The surface this nanobody covers is a mostly helical face of a DUF4911 domain-containing protein from Desulfatibacillum. It combines a hydrophobic patch, including a pair of phenylalanines, with polar and charged side chains.

Target sequence: MECNLHKYRVDPREIHFIRFIMEACDHVAVVSTIDVKSGLISLSVPPDREEEAEEIMNSLGRSMFLDKLEDREQTP

Starting nanobody: EVQLVESGGGLVQAGGSLRLFCAASGFTSESDLMAWLRQAPGKRREWVALITSDGRTKYADSVKDRFTISRDNAKNTVSLQMNSLKPEDTAIYFCARRLSPSGLLWGQGTQVTVSS

The two are predicted to dock like this:
Amino acid sequence: MECNLHKYRVDPREIHFIRFIMEACDHVAVVSTIDVKSGLISLSVPPDREEEAEEIMNSLGRSMFLDKLEDREQTP
Amino acid sequence: EVQLVESGGGLVQAGGSLRLFCAASGFTSESDLMAWLRQAPGKRREWVALITSDGRTKYADSVKDRFTISRDNAKNTVSLQMNSLKPEDTAIYFCARRLSPSGLLWGQGTQVTVSS
């Protein structure tokens, strides 16, 4: 099963929170830091865990700066 | 050696309240993150709440406004106040702490059962 990558821009100080939660939720995603200074990260997510990973990121986004970067055009 | 010990679980009626505690025993590290997670039978483990060493909190949507995480840095403890409990809150509750650099430290869990 191939993993999908999702890029985010976050406050650099929050990267360790995101990594902690993903590890604690049975490694739902593997977090890689692309550029620590700008807060650019990627999440590597198995296809059957996509909804779970998205719910976690949405919930975390209520209490931290977290901007999902789209690889293709987004309508709303 | 650092260990986490959960306590405070039990049986409570729906609408009731319960307070869980998590204490680190032994030598403590400079970990800034502690969290509560839960796992109901046959379900994946889900995060519930997290707290930083400087007191910032985050909550899962399912428990927001009903649960409150807090920590006592002097005693190296974290607690979870659970109000307005529902049967769907029934689970084993675990506290977790990040061990830098090598992953997570888990407690053994404490059972919370909410009856209707």

All structures and binding effects described here are computed, and none has been measured. Residues are numbered sequentially along each chain, without an antibody numbering scheme. Every round makes substitutions in the current lead, initially the starting nanobody, and is judged against it.

## Round 1: L104F

Problem: What happens when L104F puts an aromatic ring in CDR3?

Solution: The calculation disfavors it. Leu104 rests against the target's Phe20, Glu23 and Ala24, and the variant yields no reliable model of the complex. The ring may be too bulky here.

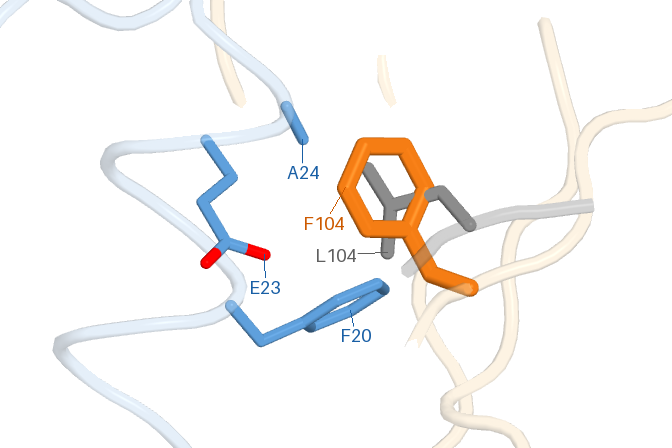
L104F beside target Phe20, Glu23 and Ala24, with the old side chain gray, the new one orange and target residues blue. Here and below, any dashes link polar atoms that lie close in one sampled model; the text counts only contacts that most of the models share.

## Round 2: L33M and R98I

Problem: How does L33M in CDR1 fare alongside R98I in CDR3?

Solution: The pair is strongly disfavored. Leu33 touches target His16, Phe17 and Phe20, while Arg98 lies against Phe20 and forms a salt bridge with Glu23. The variant cannot be placed confidently, and neither substitution can be singled out.

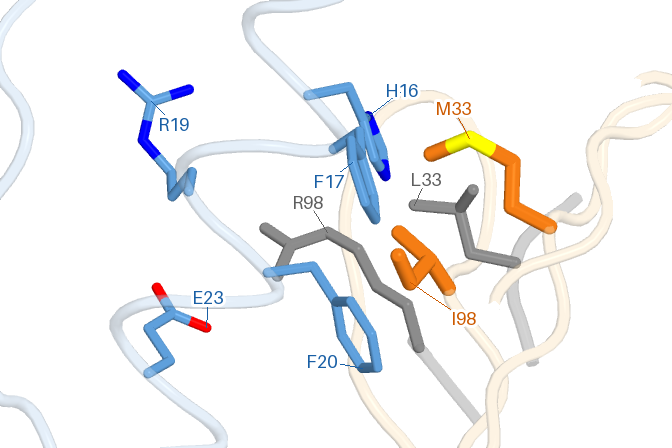
L33M and R98I near target His16, Phe17, Phe20 and Glu23.

## Round 3: L50H and L104E

Problem: What comes of two polar substitutions, L50H in CDR2 and L104E?

Solution: They are disfavored, with no dependable pose. Leu50 normally covers target Phe17 and Ile21, and Leu104 covers Phe20. Burying polar groups against these hydrophobic side chains is probably costly.

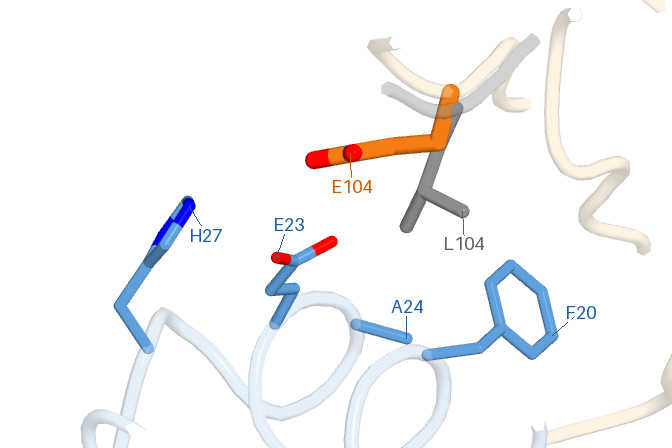
L104E near target Phe20, Glu23, Ala24 and His27.

## Round 4: Y59L

Problem: Does Y59L in CDR2 make a difference?

Solution: The calculation is about indifferent, so the lead stays. Tyr59 hydrogen-bonds to target Ser59 through its backbone, whereas leucine only grazes that residue. The tyrosine ring seems to contribute little.

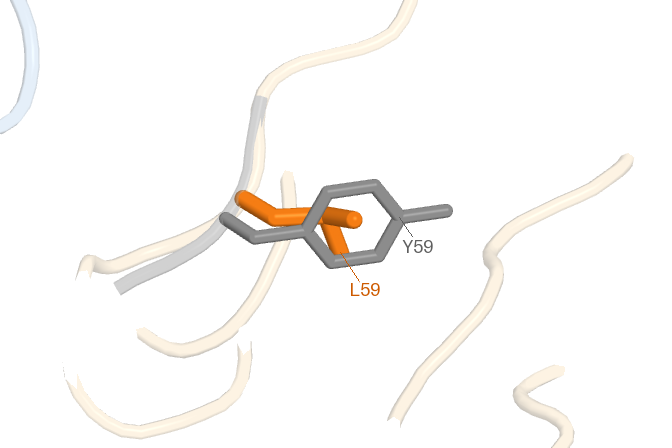
Y59L, with no target residue close enough to draw.

## Round 5: T52Y

Problem: How does CDR2 respond to the larger side chain of T52Y?

Solution: It is disfavored by the calculation. Thr52 sits against target Phe17, and with tyrosine the binder's placement becomes uncertain. Crowding is a possible cause.

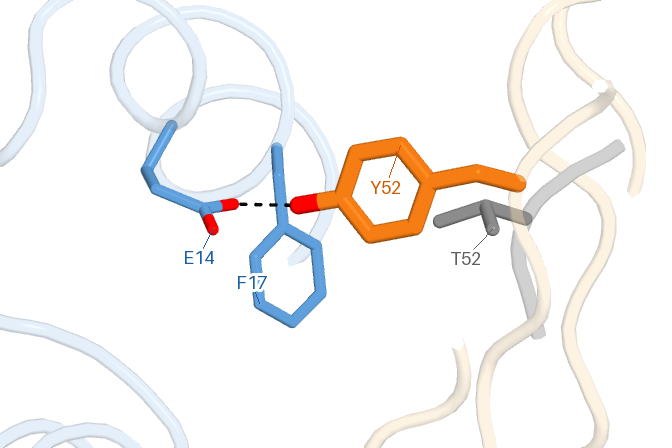
T52Y near target Glu14 and Phe17.

## Round 6: L50I and T52V

Problem: What do the branched hydrophobic substitutions L50I and T52V do?

Solution: They come out roughly even and are not kept. Ile50 still meets target Phe17 and Ile21, and Val52 still meets Phe17, although binder Lys58 loses touch with target Ser63.

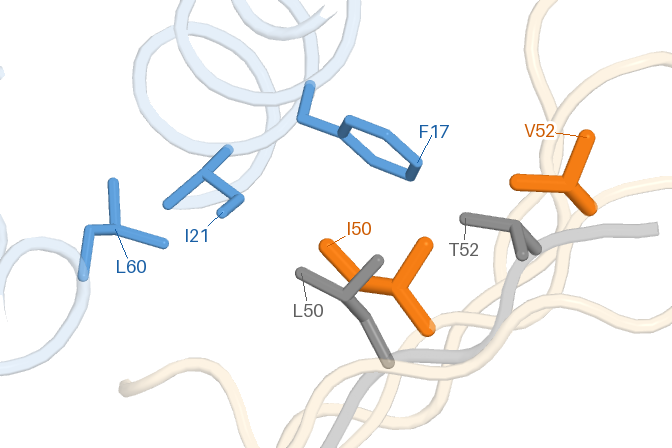
L50I and T52V with target Phe17, Ile21 and Leu60.

## Round 7: T52N and K58H

Problem: What follows from pairing T52N with K58H in CDR2?

Solution: The pair is favored and becomes the current lead. Asn52 keeps the contact with target Phe17. His58 trades lysine's salt bridge to target Glu14 for hydrogen bonds to Glu14 and Ser63, stays against Ser63 and Met64, and also reaches Phe17. A ring that both packs and hydrogen-bonds plausibly suits this mixed surface, though either substitution could drive the gain. Binder Arg56 also ends up near the like-charged target Arg13.

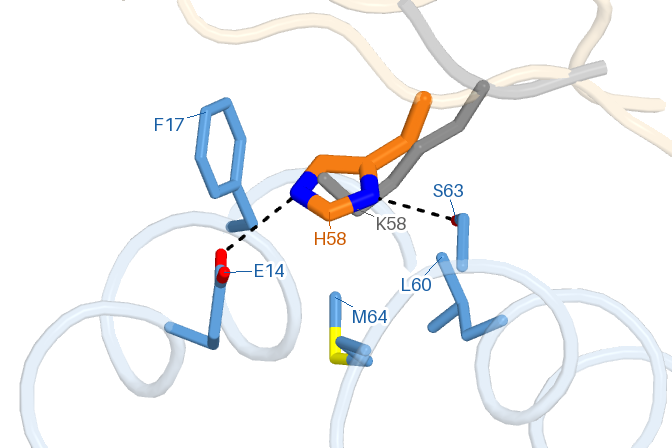
K58H among target Glu14, Phe17, Leu60, Ser63 and Met64.

## Round 8: A35Y, N52G and L104Y

Problem: How do A35Y, N52G and L104Y, one in each CDR, combine?

Solution: The calculation strongly disfavors them and finds no convincing pose. Little Ala35 lies against target Phe20, where tyrosine may not fit, and glycine removes a side chain that touched Phe17. Their separate effects are unresolved.

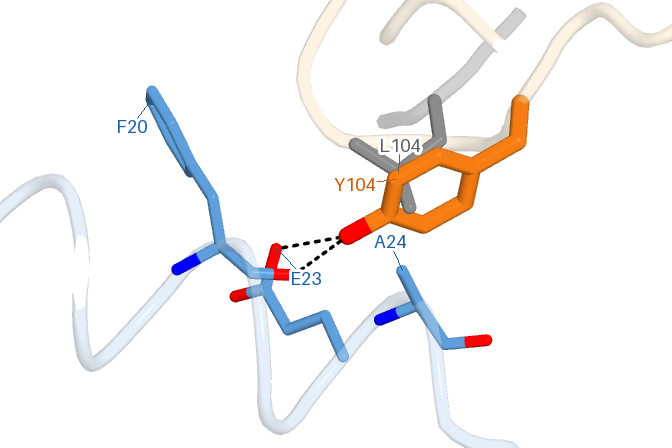
L104Y near target Phe20, Glu23 and Ala24.

## Round 9: L104Y

Problem: What does L104Y do alone?

Solution: It is disfavored. Tyr104 keeps touching target Phe20 and Glu23 and adds a hydrogen bond to Glu23, but loses Ala24. Binder Asp61 also stops packing against target Arg62. Together with L104F, this suggests that aromatic rings fit poorly here.

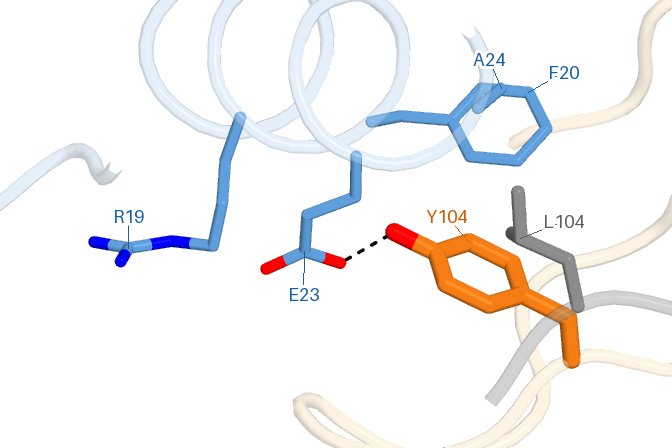
L104Y with target Arg19, Phe20, Glu23 and Ala24.

## Round 10: L50H and I51L

Problem: What about the neighboring CDR2 substitutions L50H and I51L?

Solution: The calculation disfavors them. Leu50 now reaches target Phe17, Phe20 and Ile21, but histidine misses Phe20, and binder His58 loses Phe17. Position 51 hardly engages the target either way, making polar His50 the likelier cause.

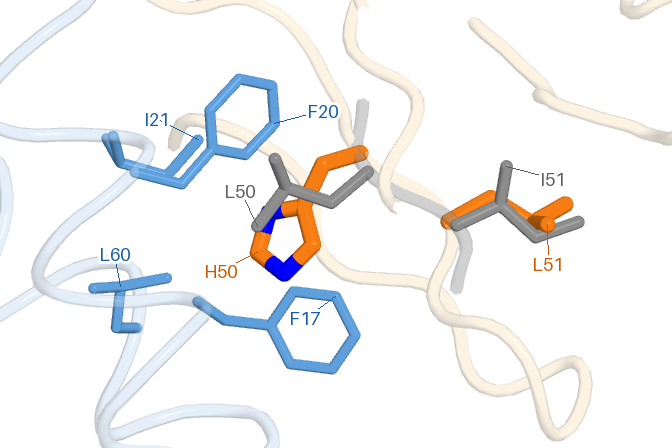
L50H and I51L near target Phe17, Phe20 and Ile21.

## Round 11: D32A and L104I

Problem: Where do D32A in CDR1 and L104I leave the design?

Solution: They are favored, and both enter the current lead. Position 32 has no lasting target contact before or after, and Ile104 touches target Phe20, Glu23 and Ala24 just as leucine did. The contacts do not explain the gain.

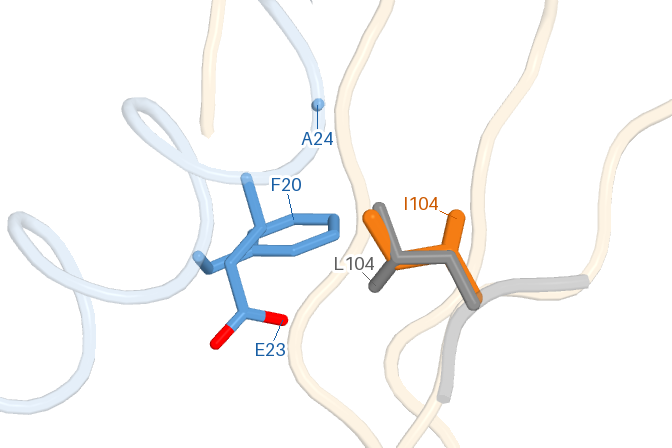
L104I beside target Phe20, Glu23 and Ala24.

## Round 12: L33Q and N52Y

Problem: How are L33Q and N52Y received together?

Solution: They are disfavored. Gln33 retains leucine's contacts, and Tyr52 adds packing and a hydrogen bond with target Glu14, but binder His58 loses target Phe17. A polar amide against the phenylalanines, or tyrosine's bulk, may outweigh the new bond.

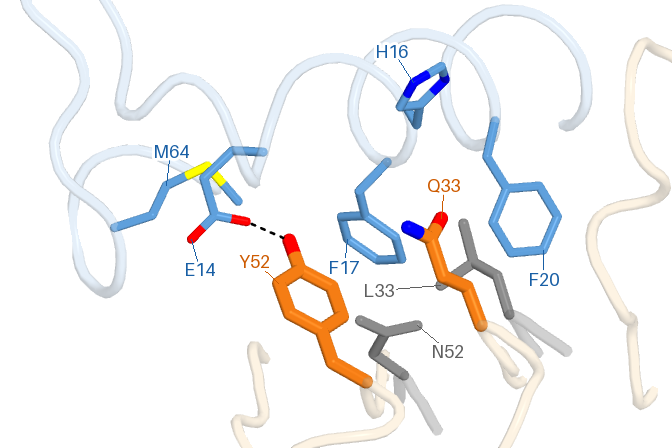
L33Q and N52Y near target Glu14, His16, Phe17 and Phe20.

## Round 13: E30K, D54E and R98Q

Problem: What results from E30K in CDR1, D54E in CDR2 and R98Q in CDR3?

Solution: The calculation favors the trio, which is carried forward. Positions 30 and 54 make no steady contact in either version. Gln98 stays against target Phe20 but gives up the salt bridge to Glu23. That bridge appears dispensable, though the source of the gain is unclear.

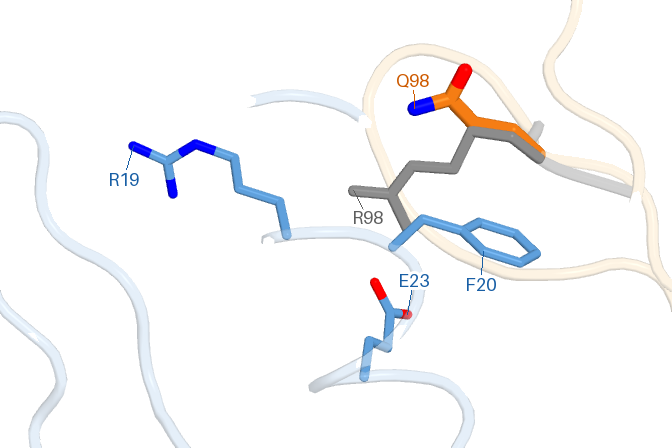
R98Q near target Arg19, Phe20 and Glu23.

## Round 14: L50I

Problem: How does L50I fare by itself in this lead?

Solution: It is favored and kept. Isoleucine covers the same target Phe17, Phe20 and Ile21, while binder Arg44 loses a salt bridge to target Glu52. Branching nearer the backbone may improve the fit. The even result in round 6 involved T52V and a different lead, so context may matter.

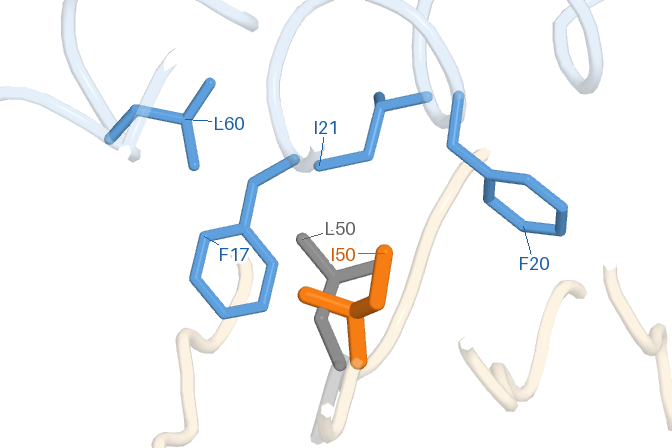
L50I with target Phe17, Phe20, Ile21 and Leu60.

## Round 15: L33I, N52A and I104V

Problem: What is the effect of combining L33I, N52A and I104V?

Solution: The set is strongly disfavored. All three positions keep their packing partners, but alanine lacks the hydrogen bond that Asn52 now makes to target His16. Binder Arg56 loses its bond to the backbone of target Ser63 and approaches Arg13, and binder His58 loses target Leu60. These changes may outweigh the return of Arg44's salt bridge to target Glu52.

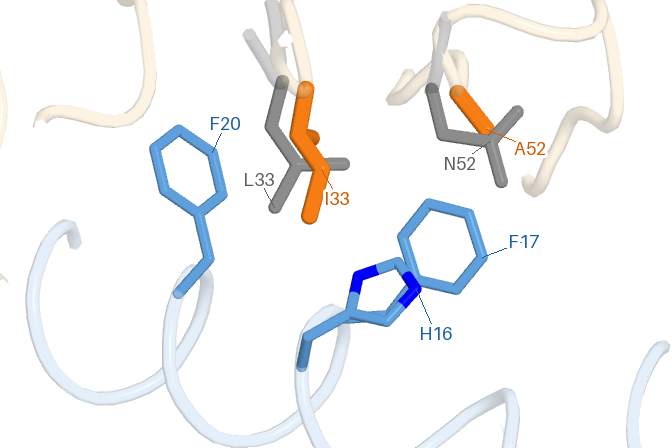
L33I and N52A near target His16, Phe17 and Phe20.

## Round 16: N52S

Problem: What does the shorter polar side chain of N52S do?

Solution: The calculation disfavors it. Serine still touches target Phe17 but loses the hydrogen bond to His16, and binder Arg56 again loses its bond to target Ser63. Asparagine's reach probably supports this arrangement.

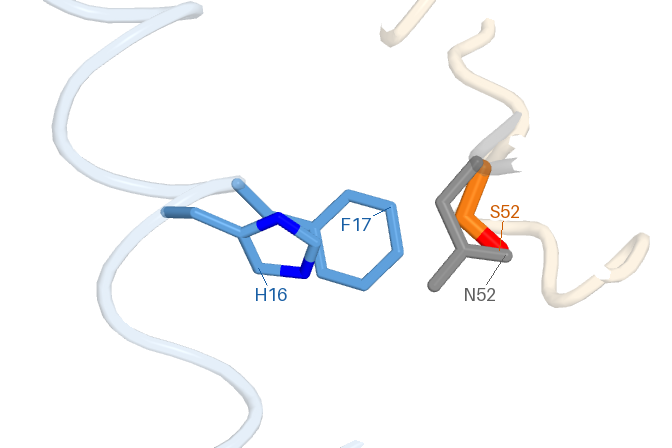
N52S beside target His16 and Phe17.

## What this target wants

The best design comes from round 14 and is strongly favored over the start. It carries E30K, D32A, L50I, T52N, D54E, K58H, R98Q and L104I.

Final sequence: EVQLVESGGGLVQAGGSLRLFCAASGFTSKSALMAWLRQAPGKRREWVAIINSEGRTHYADSVKDRFTISRDNAKNTVSLQMNSLKPEDTAIYFCARQLSPSGILWGQGTQVTVSS

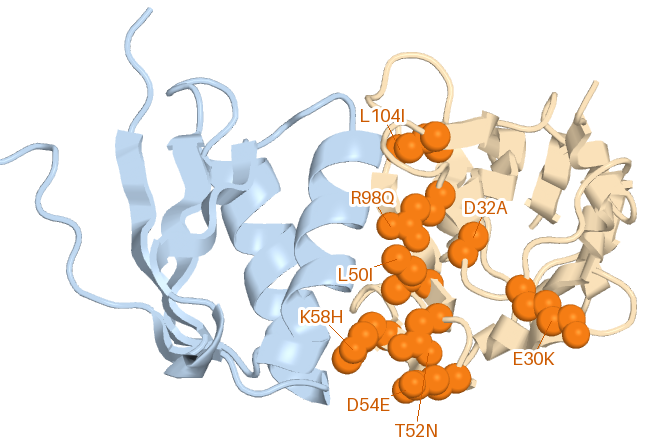
The final complex, with the target pale blue, the binder pale orange and the substituted side chains as orange spheres.

The predictions favor aliphatic cover for the target's Phe17, Phe20, Ile21 and Ala24, supplied by binder Leu33, Ile50 and Ile104, with small Ala35 and Ala96 alongside. At the polar edge they favor binder Asn52, which hydrogen-bonds to target His16, together with His58, which bonds to target Glu14 and Ser63. Position 98 can be a neutral glutamine.

The framework also carries part of the modelled interface, though it was never varied. Binder Trp47 lies against target Ile21 and Leu60, while binder Leu37 and Trp106 meet target Ala24. Binder Arg44 and Asp61 form salt bridges with target Asp26 and Arg62, respectively.

Single substitutions argue against phenylalanine or tyrosine at 104, and tyrosine or serine at 52. Histidine at 50, tyrosine at 35 and replacements for Leu33 also look unpromising, although these appear only in disfavored combinations.